# Editing a minibinder against a Ruminococcus DUF2344 protein

The binder covers a surface made mostly of loops on a DUF2344 domain-containing protein from Ruminococcus. This surface offers exposed backbone and nonpolar side chains, along with histidines, arginines and lysines. The binder is a 63-residue protein with three helices. All structures and binding outcomes here come from computation, with nothing measured.

Target sequence, possibly one domain of the protein: MLKIRTVYEKRDRAKYISHLDLNRCMQRAFRRAKLPIWYSEGFNPRLYLMFPLALSLGFESVCEIMDFNLRELVPFAELQDRLNAVLPEGLRIRHAAEPVKKHTEIGFADYLLELEAWEGFSAAWDGFLARESILIQRTNKRKQLVQTEIRPQIQCLSCQQDGTQVQLGLRLPAGAQTNLNPTAVLDAMQELEPGTDFSVNRVLREKIICHDGTVFF

Starting binder: DEEREELREMMLEMAPGEEDKKLVEDFFEEVAEEFIRWVRENFGEDPDSELYFSFFYQFLAER

Backbone model:
């Protein structure tokens, strides 16, 4: 059993593939590529297929992670080429290697948001981030609405506005312990800042970041 | 039962979007016993609990 980690992108029309359908798509790709996939031993053998950090439907990414196992060695470049030959447009393996870091080391994700907004967006965003507290409502395990503080979780990497076009770079918590979706941040801004009127044209996950600040792959 | 509820909460936290949270909310209680048994049978008694979200999608995809 040989552990494999692939980094793949999900772009263009592929951004509308649900995670459930993505799972099915990748399983079909393994069969079509005739890869020597490792299955669990026993009466009903099962595929090991792991996505350490799933992507929201409609988001794009250049840094998605898919882990699986092989029964026998396939050179990484050949593995990549064989998968890419059968994957649908918008899904592409960028890299294949033996995994080194554990999925529990994931701490953040970097997003690039492309917005269409009024010319005052950048000033309103600065005002939003100047708040000492930003509370959002979330549902706890008892299905109760509770308020959650998110201001410390928001790292703004960049904010550039050219007319009505805004590019916003955010680093947000990601992983098993804490996840903050960029949509929740923007929703909080619209709720708390009067007169905000923008639409989201694109969300791109650019990097997955470990707790120690290094890039996860 | 406490462990089941803790697992459900972690899966909801790991869900990337509202569609994924709804999937957990709609189906986890219905299939939790079968799903947990399926995980134990295929991946052992003590898989990392963070892996259960990915296992859940595989479980549903294969049904």
């Amino acid at each position: 059993m040989l552990k494999i980690r692939t980094v793949y992108e999900k772009r263009d029309r592929a951004k509308y593939i649900s995670h459930l359908d993505l799972n099915r798509c990748m399983q079909r790709a393994f069969r079509r590529a005739k890869l020597p996939i490792w299955y669990s031993e026993g009466f009903n053998p099962r595929l090991y297929l792991m996505f350490p950090l799933a992507l929201s439907l409609g988001f794009e990414s250049v840094c998605e992670i898919m882990d699986f196992n092989l029964r026998e060695l396939v050179p990484f470049a050949e593995l990549q080429d064989r998968l890419n030959a059968v994957l649908p447009e918008g899904l592409r393996i960028r890299h294949a290697a033996e995994p080194v870091k554990k999925h529990t080391e994931i701490g953040f994700a970097d997003y690039l948001l492309e917005l269409e907004a009024w010319e005052g967006f950048s000033a309103a965003w600065d005002g939003f981030l100047a708040r000492e507290s930003i509370l959002i409502q979330r549902t706890n395990k008892r299905k109760q609405l509770v308020q959650t503080e998110i201001r410390p979780q928001i790292q703004c990497l960049s904010c550039q506005q050219d007319g009505t076009q805004v590019q916003l770079g955010l680093r947000l918590p990601a992983g098993a312990q804490t996840n903050l979706n960029p949509t929740a941040v923007l929703d909080a801004m619209q709720e708390l800042e009067p007169g905000t009127d923008f639409s989201v044209n694109r969300v791109l996950r650019e990097k997955i970041i470990c707790h120690d600040g290094t890039v996860f792959f | 039962d406490e462990e089941r509820e803790e697992l459900r909460e972690m899966m909801l936290e790991m869900a990337p979007g509202e569609e994924d949270k709804k999937l957990v909310e709609d189906f986890f209680e219905e299939v939790a016993e079968e799903f947990i048994r399926w995980v134990r049978e295929n991946f052992g008694e003590d898989p990392d609990s963070e892996l259960y979200f990915s296992f859940f999608y595989q479980f549903l995809a294969e049904r």

In the starting model, binder helix 3 lies across target His19, Leu20, Arg24, Met50 and His103. Helix 2 reaches target Arg46 and Tyr48, helix 1 meets target Lys141 and Ala176, and the loop between these two helices rests on target Ala54 to Ser56. Each trial edits the running best, which at first is the starting binder.

Trial 1. Applied to the starting binder, Pro16Met is predicted to be detrimental to binding the target. Binder Pro16, in the loop after helix 1, sits against target Ala54 and Leu55 while its backbone hydrogen-bonds to target Ser56 and Asn181. With methionine, the binder cannot be placed reliably. The proline ring probably holds the loop in shape for those bonds, which a flexible side chain would do less well. The edit is dropped.

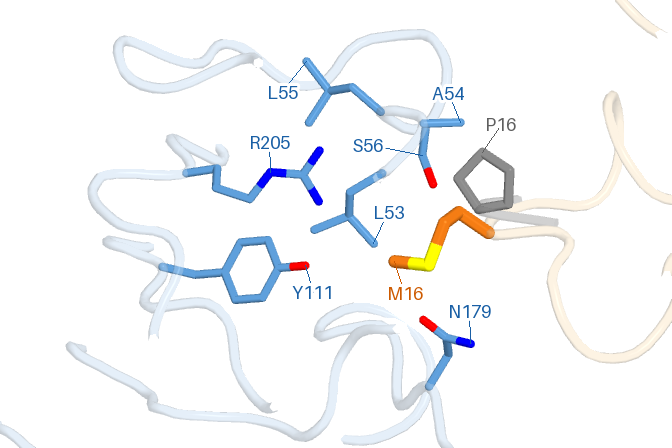
Pro16Met beside target Ala54, Leu55 and Ser56, with the old side chain in gray, the new one in orange and target residues in blue. Here and below, any dashes link polar atoms that lie close in one sampled model; the discussion ignores those that don't recur across predictions.

Trial 2. The Gly17Asn variant, built from the running best, is predicted to be the weaker binder. Binder Gly17, in the same loop, only grazes target Ser56 and Asn181, and the variant has no dependable bound position. Glycine may supply a backbone turn or a close approach that asparagine cannot match. Gly17 stays.

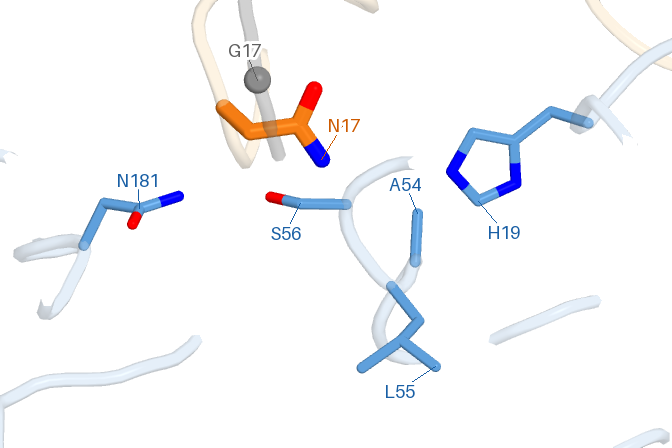
Gly17Asn with target His19, Ser56 and Asn181.

Trial 3. In the Glu9Gln/Met10Val/Met14Ile/Ala61Gln variant, predicted recognition of the target is poorer than in the running best. On binder helix 1, Glu9 lies against target Lys141, Met14 meets target Ala176, and Met10 has no lasting contact. On helix 3, Ala61 touches target Arg24. The variant's placement is uncertain, and this trial alone cannot divide the blame. None of the edits is kept.

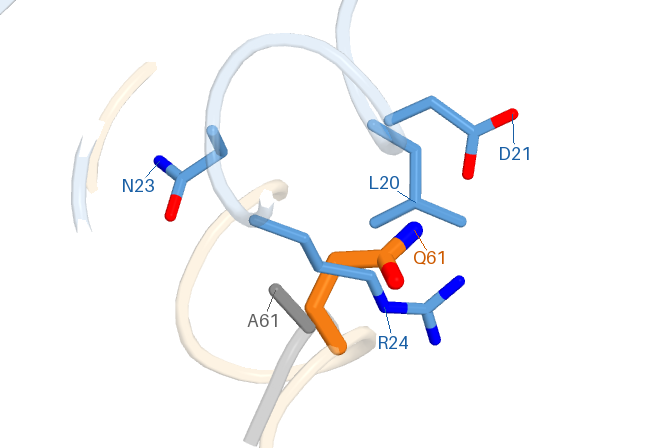
Ala61Gln near target Leu20, Asn23 and Arg24, with the variant overlaid on the earlier design's pose.

Trial 4. Applied alone, Ala61Gln is predicted to be detrimental to binding. The binder's small alanine fits against target Arg24, whereas glutamine leaves the binder without a reliable placement. A longer side chain may lack room there. This edit could account for the loss in trial 3, although that does not clear the other three. Ala61 stays.

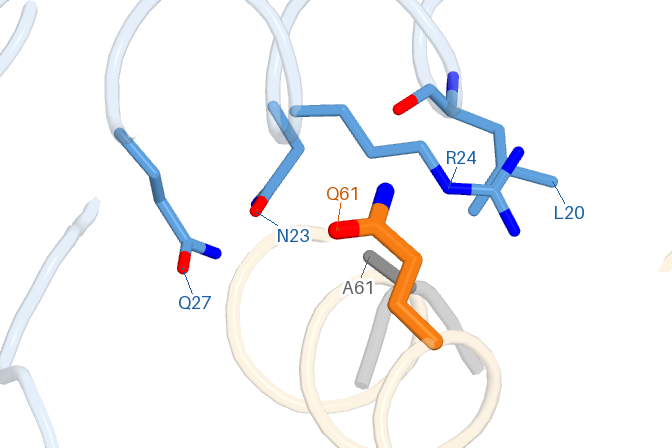
Ala61Gln overlaid on the earlier design's pose, with target Asn23, Arg24 and Gln27.

Trial 5. The Glu9Trp variant, built from the running best, is predicted to be the stronger binder. Both the old and the new side chain on helix 1 lie against target Lys141. Binder Glu6 gains a salt bridge to that lysine, and binder Met14 gains contact with target Gly175. The broad indole ring may support the lysine's hydrocarbon chain while leaving its charged tip available to Glu6. The edit is carried forward.

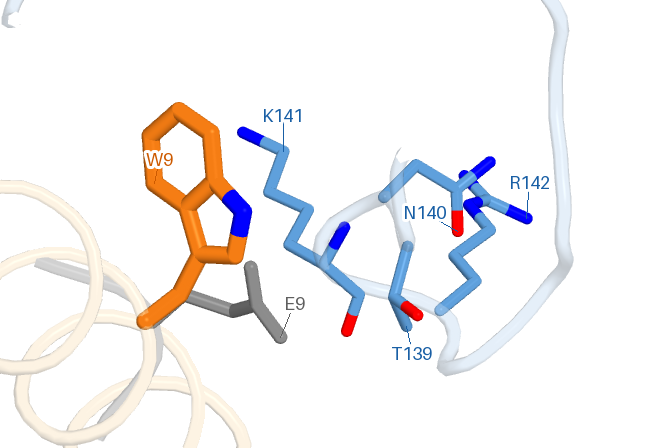
Glu9Trp beside target Asn140, Lys141 and Arg142.

Trial 6. In the Leu51Glu variant, predicted recognition of the target is greatly improved over the running best. Binder Leu51, on helix 3, rests on target Met50 and His103. Glutamate keeps those contacts and adds a hydrogen bond to target Tyr48. Nearby, binder Asp48 gains contact with target Thr104, and binder Glu50 with target His103. The site seems to suit a side chain that packs with its stem and accepts a hydrogen bond at its tip. This variant becomes the running best.

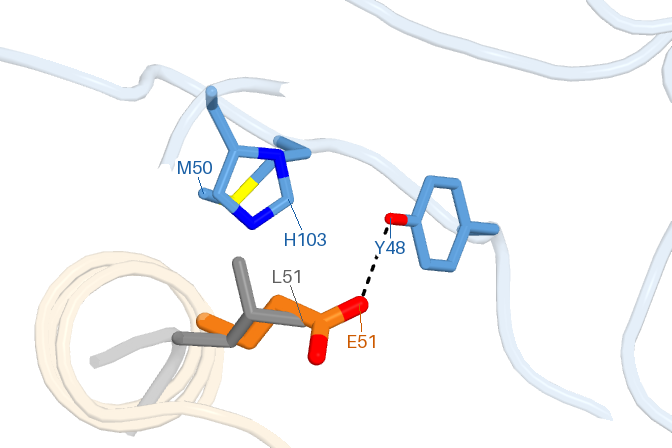
Leu51Glu with target Tyr48, Met50 and His103.

Trial 7. Applied to this binder, Met10Gln is predicted to be neutral for binding. Neither side chain at this helix 1 position holds a steady contact with the target, which probably explains the tolerance. Binder Met14, Asp48 and Phe53 lose their respective contacts with target Gly175, Thr104 and Ala54, at no clear cost. The edit is not kept.

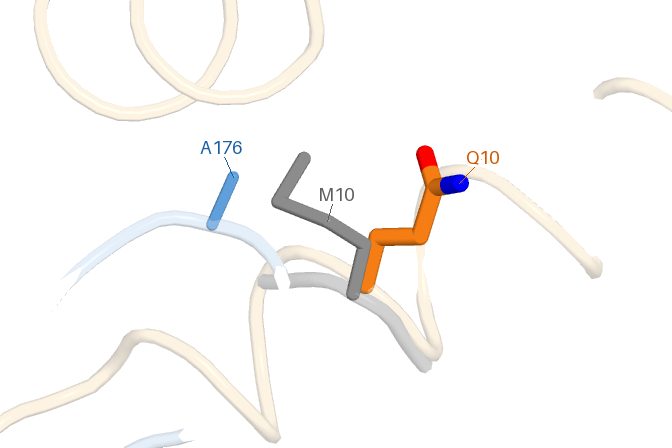
Met10Gln with target Ala176.

Trial 8. The Trp9Lys/Met10Tyr/Leu60Asn/Ala61Tyr variant, built from the running best, is predicted to be by far the weaker binder. Beforehand, binder Trp9 lies on target Lys141, and Met10 has no steady partner. Binder Leu60 brushes target Leu20 and Arg24, and Ala61 fits against target Asn23 and Arg24. The variant yields no trustworthy complex. Repulsion between lysines at position 9 and crowding at position 61 are both plausible, but neither is isolated. All four edits are dropped.

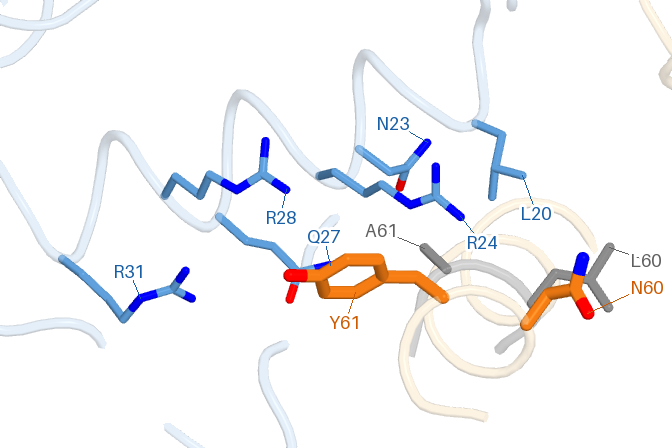
Leu60Asn/Ala61Tyr with target Leu20, Asn23, Arg24 and Gln27.

Trial 9. In the Glu6Val/Asp20His/Glu50Asp/Phe53Tyr variant, computed recognition of the target is far poorer than in the running best. Valine at binder position 6 gives up the salt bridge to target Lys141. On helix 2, His20 settles against target His19, which aspartate only skimmed. On helix 3, Asp50 keeps target Ala176 but trades target His103 for Met50, while Tyr53 meets target Ala54 as phenylalanine did. Binder Asp48 also loses its hydrogen bond and packing with target His103. The losses at Lys141 and His103 may matter, but no single edit can be blamed. The running best stands.

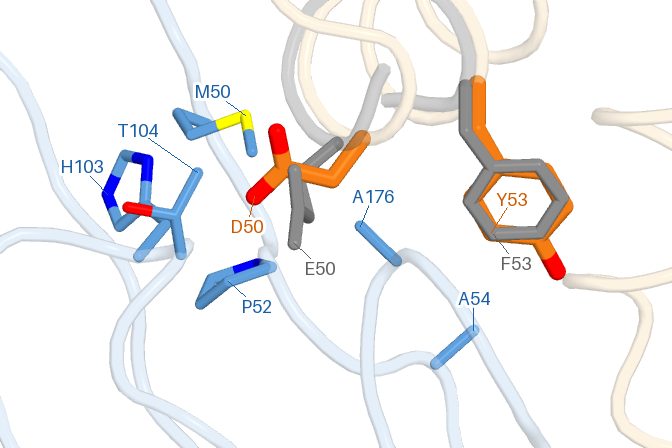
Glu50Asp/Phe53Tyr with target Met50, Ala54, His103 and Ala176.

Trial 10. Applied to this binder, Trp9Asp is predicted to be detrimental to binding. Aspartate still touches target Lys141, but binder Glu6 loses its salt bridge there, and binder Phe53 leaves target Ala54. New hydrogen bonds from binder Glu13 and Ser54 to the backbone of target Asn179 and Leu49, respectively, apparently do not compensate. An acid placed near a lysine does not necessarily form a salt bridge. Trp9 is retained.

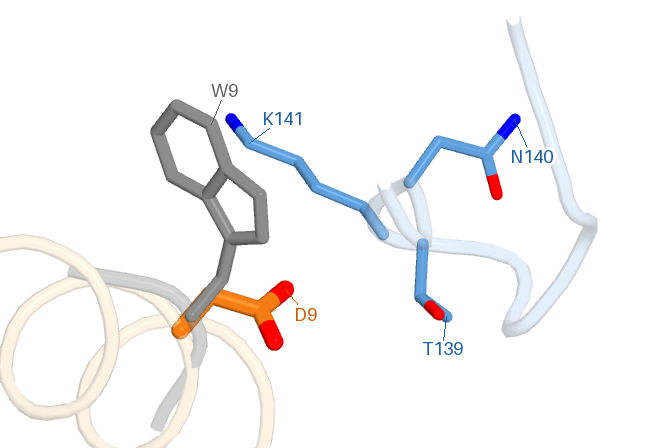
Trp9Asp beside target Thr139, Asn140 and Lys141.

Trial 11. The Glu62Leu variant, built from the running best, is expected to be the weaker binder. Binder Glu62, near the end of helix 3, forms a salt bridge with target Arg46. Leucine lies against the arginine but cannot pair with its charge, which is the likely cost. Binder Asp48 also loses contact with target Thr104, and binder Ala61 with target Asn23. Glu62 stays.

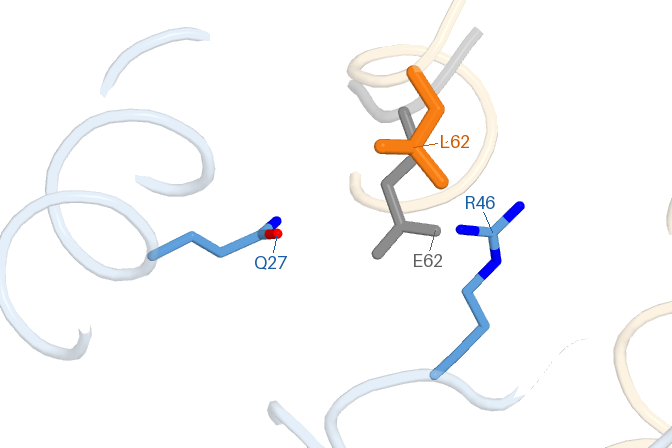
Glu62Leu with target Gln27 and Arg46.

Trial 12. In the Glu50His variant, modelled recognition of the target is improved over the running best. Binder Glu50, early in helix 3, touches target His103 and Ala176. Histidine keeps these, extends to target Thr104, Ile106 and Gly175, and hydrogen-bonds to the backbone of target Pro52. Its ring probably fills the site better, and it can donate a hydrogen bond, which a carboxylate cannot. The edit is carried forward.

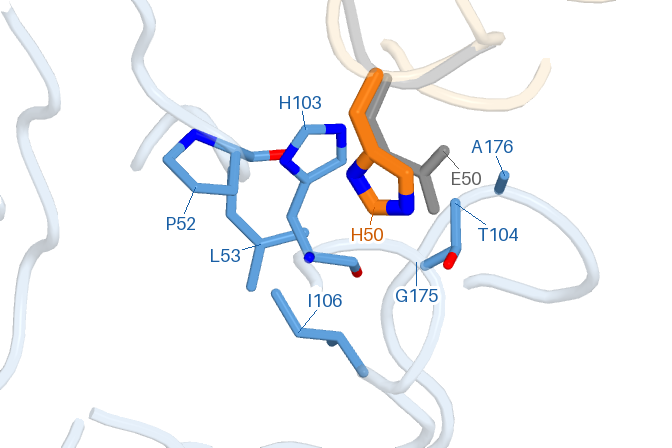
Glu50His among target Pro52, His103, Thr104, Ile106, Gly175 and Ala176.

Trial 13. Applied to the binder that now carries His50, Trp9Asp is predicted to be neutral for binding. Tryptophan here touches target Asn140 and Lys141, and aspartate keeps only the lysine. Binder Glu13 and Glu19 gain hydrogen bonds to the backbone of target Asn179 and Leu57, respectively, while binder Asp48 loses packing with target His103. Unlike in trial 10, no Glu6 salt bridge is lost, which may be why the same edit fares differently. The running best is unchanged.

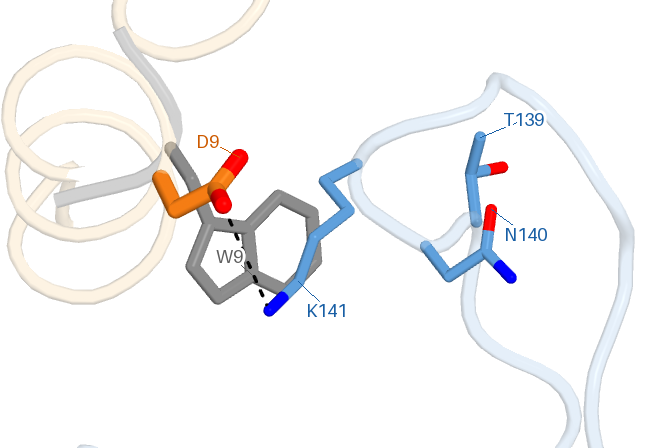
Trp9Asp with target Thr139, Asn140 and Lys141.

Trial 14. The Trp9Asp/Met10Gln/Glu13Asn/Tyr57Thr variant, built from the running best, is predicted to be the stronger binder. Binder Asp9 keeps target Lys141 but not Asn140, and position 10, previously unengaged, now hydrogen-bonds to the backbone of target Ala176. Also on helix 1, Asn13 gives up glutamate's salt bridge to target Arg138, keeps its backbone bond to target Asn179, and adds side-chain bonds to Asn179 and the Ala176 backbone. On helix 3, Thr57 retains tyrosine's contact with target His19 but loses Leu20. Binder Phe53 and Phe55 gain contact with target His19 and Met50, respectively, while binder Met14 leaves target Ala176 and binder Asp48 leaves target His103. The new amide hydrogen bonds are a plausible source of the gain. Trp9Asp and Met10Gln bring no predicted benefit alone, but the other two edits are never isolated, so credit stays with the set. All four are carried forward.

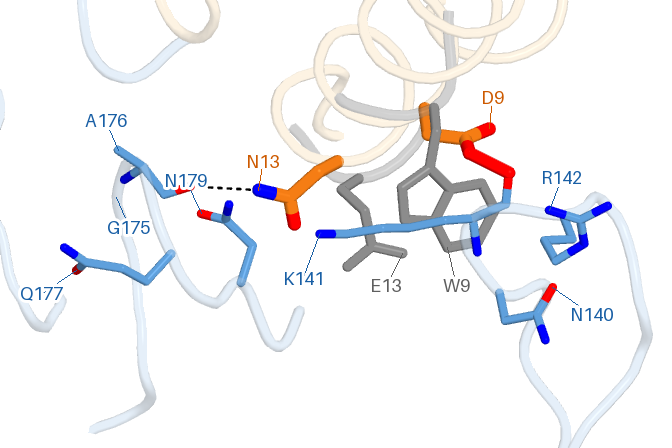
Trp9Asp/Glu13Asn with target Asn140, Lys141, Ala176 and Asn179.

Trial 15. In the Phe53Arg variant, predicted recognition of the target is far poorer than in the running best. Binder Phe53, on helix 3, rests against target His19, and with arginine the binder finds no convincing position. The loss of aromatic packing may be compounded by bringing a positive charge toward an already basic target helix. Phe53 stays.

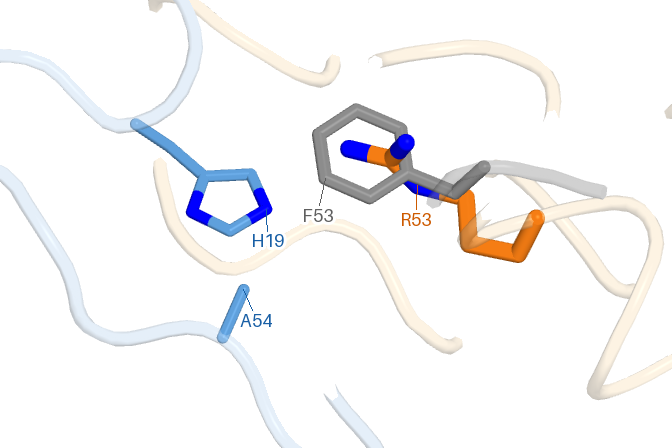
Phe53Arg with target His19 and Ala54.

Trial 16. Applied to this binder, Phe55Trp is predicted to be strongly detrimental to binding. Both rings on helix 3 lie against target Tyr48 and Met50, and binder Phe43 loses contact with target Leu47. The larger ring may disturb its neighbors, but the contacts do not explain so large a loss. The edit is dropped.

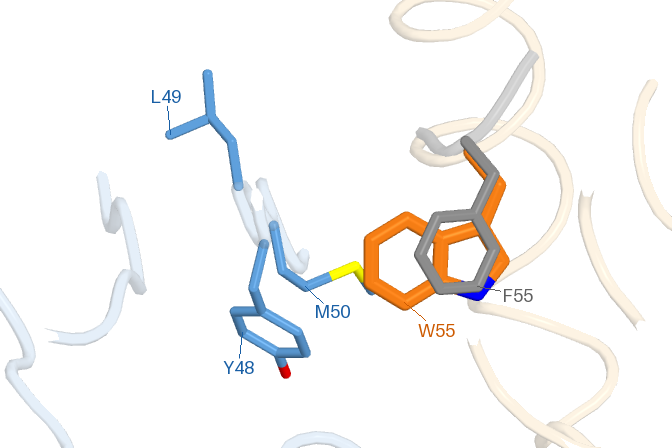
Phe55Trp with target Tyr48, Leu49 and Met50.

The best design overall is the variant from trial 14, which differs from the start by Glu9Asp/Met10Gln/Glu13Asn/Glu50His/Leu51Glu/Tyr57Thr. It is predicted to bind far better than the starting binder, and its interface is modelled with confidence.

Final binder: DEEREELRDQMLNMAPGEEDKKLVEDFFEEVAEEFIRWVRENFGEDPDSHEYFSFFTQFLAER

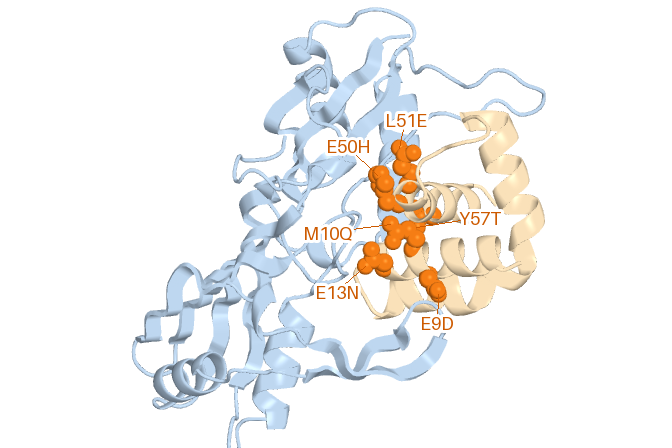
The whole final complex, with the target in pale blue, the binder in pale orange and side chains that differ from the start as orange spheres.

The predictions favor a binder whose helix 3 combines close packing with well-placed polar groups. They favor histidine at binder position 50, against target His103 and Ala176, and glutamate at 51, against target Met50. That glutamate gives the largest predicted gain, although its hydrogen bond to target Tyr48 is absent from the final model. Phenylalanine suits binder positions 53 and 55, a small residue suits 61 beside target Arg24, and an acid suits 62 opposite target Arg46. Binder Ser54 and Gln58 bond to the target backbone, and binder Trp38, Asn42 and Phe43 cover target Arg46 to Tyr48, but no trial tests them.

Elsewhere on the binder, the predictions favor keeping Pro16 and Gly17 in the loop. Amides at 10 and 13, reaching target Ala176 and Asn179, are favored as a set with Asp9 and Thr57, and the preference at position 9 depends on the rest of the design. They argue against arginine at 53, tryptophan at 55, long side chains at 61 and removing the charge at 62.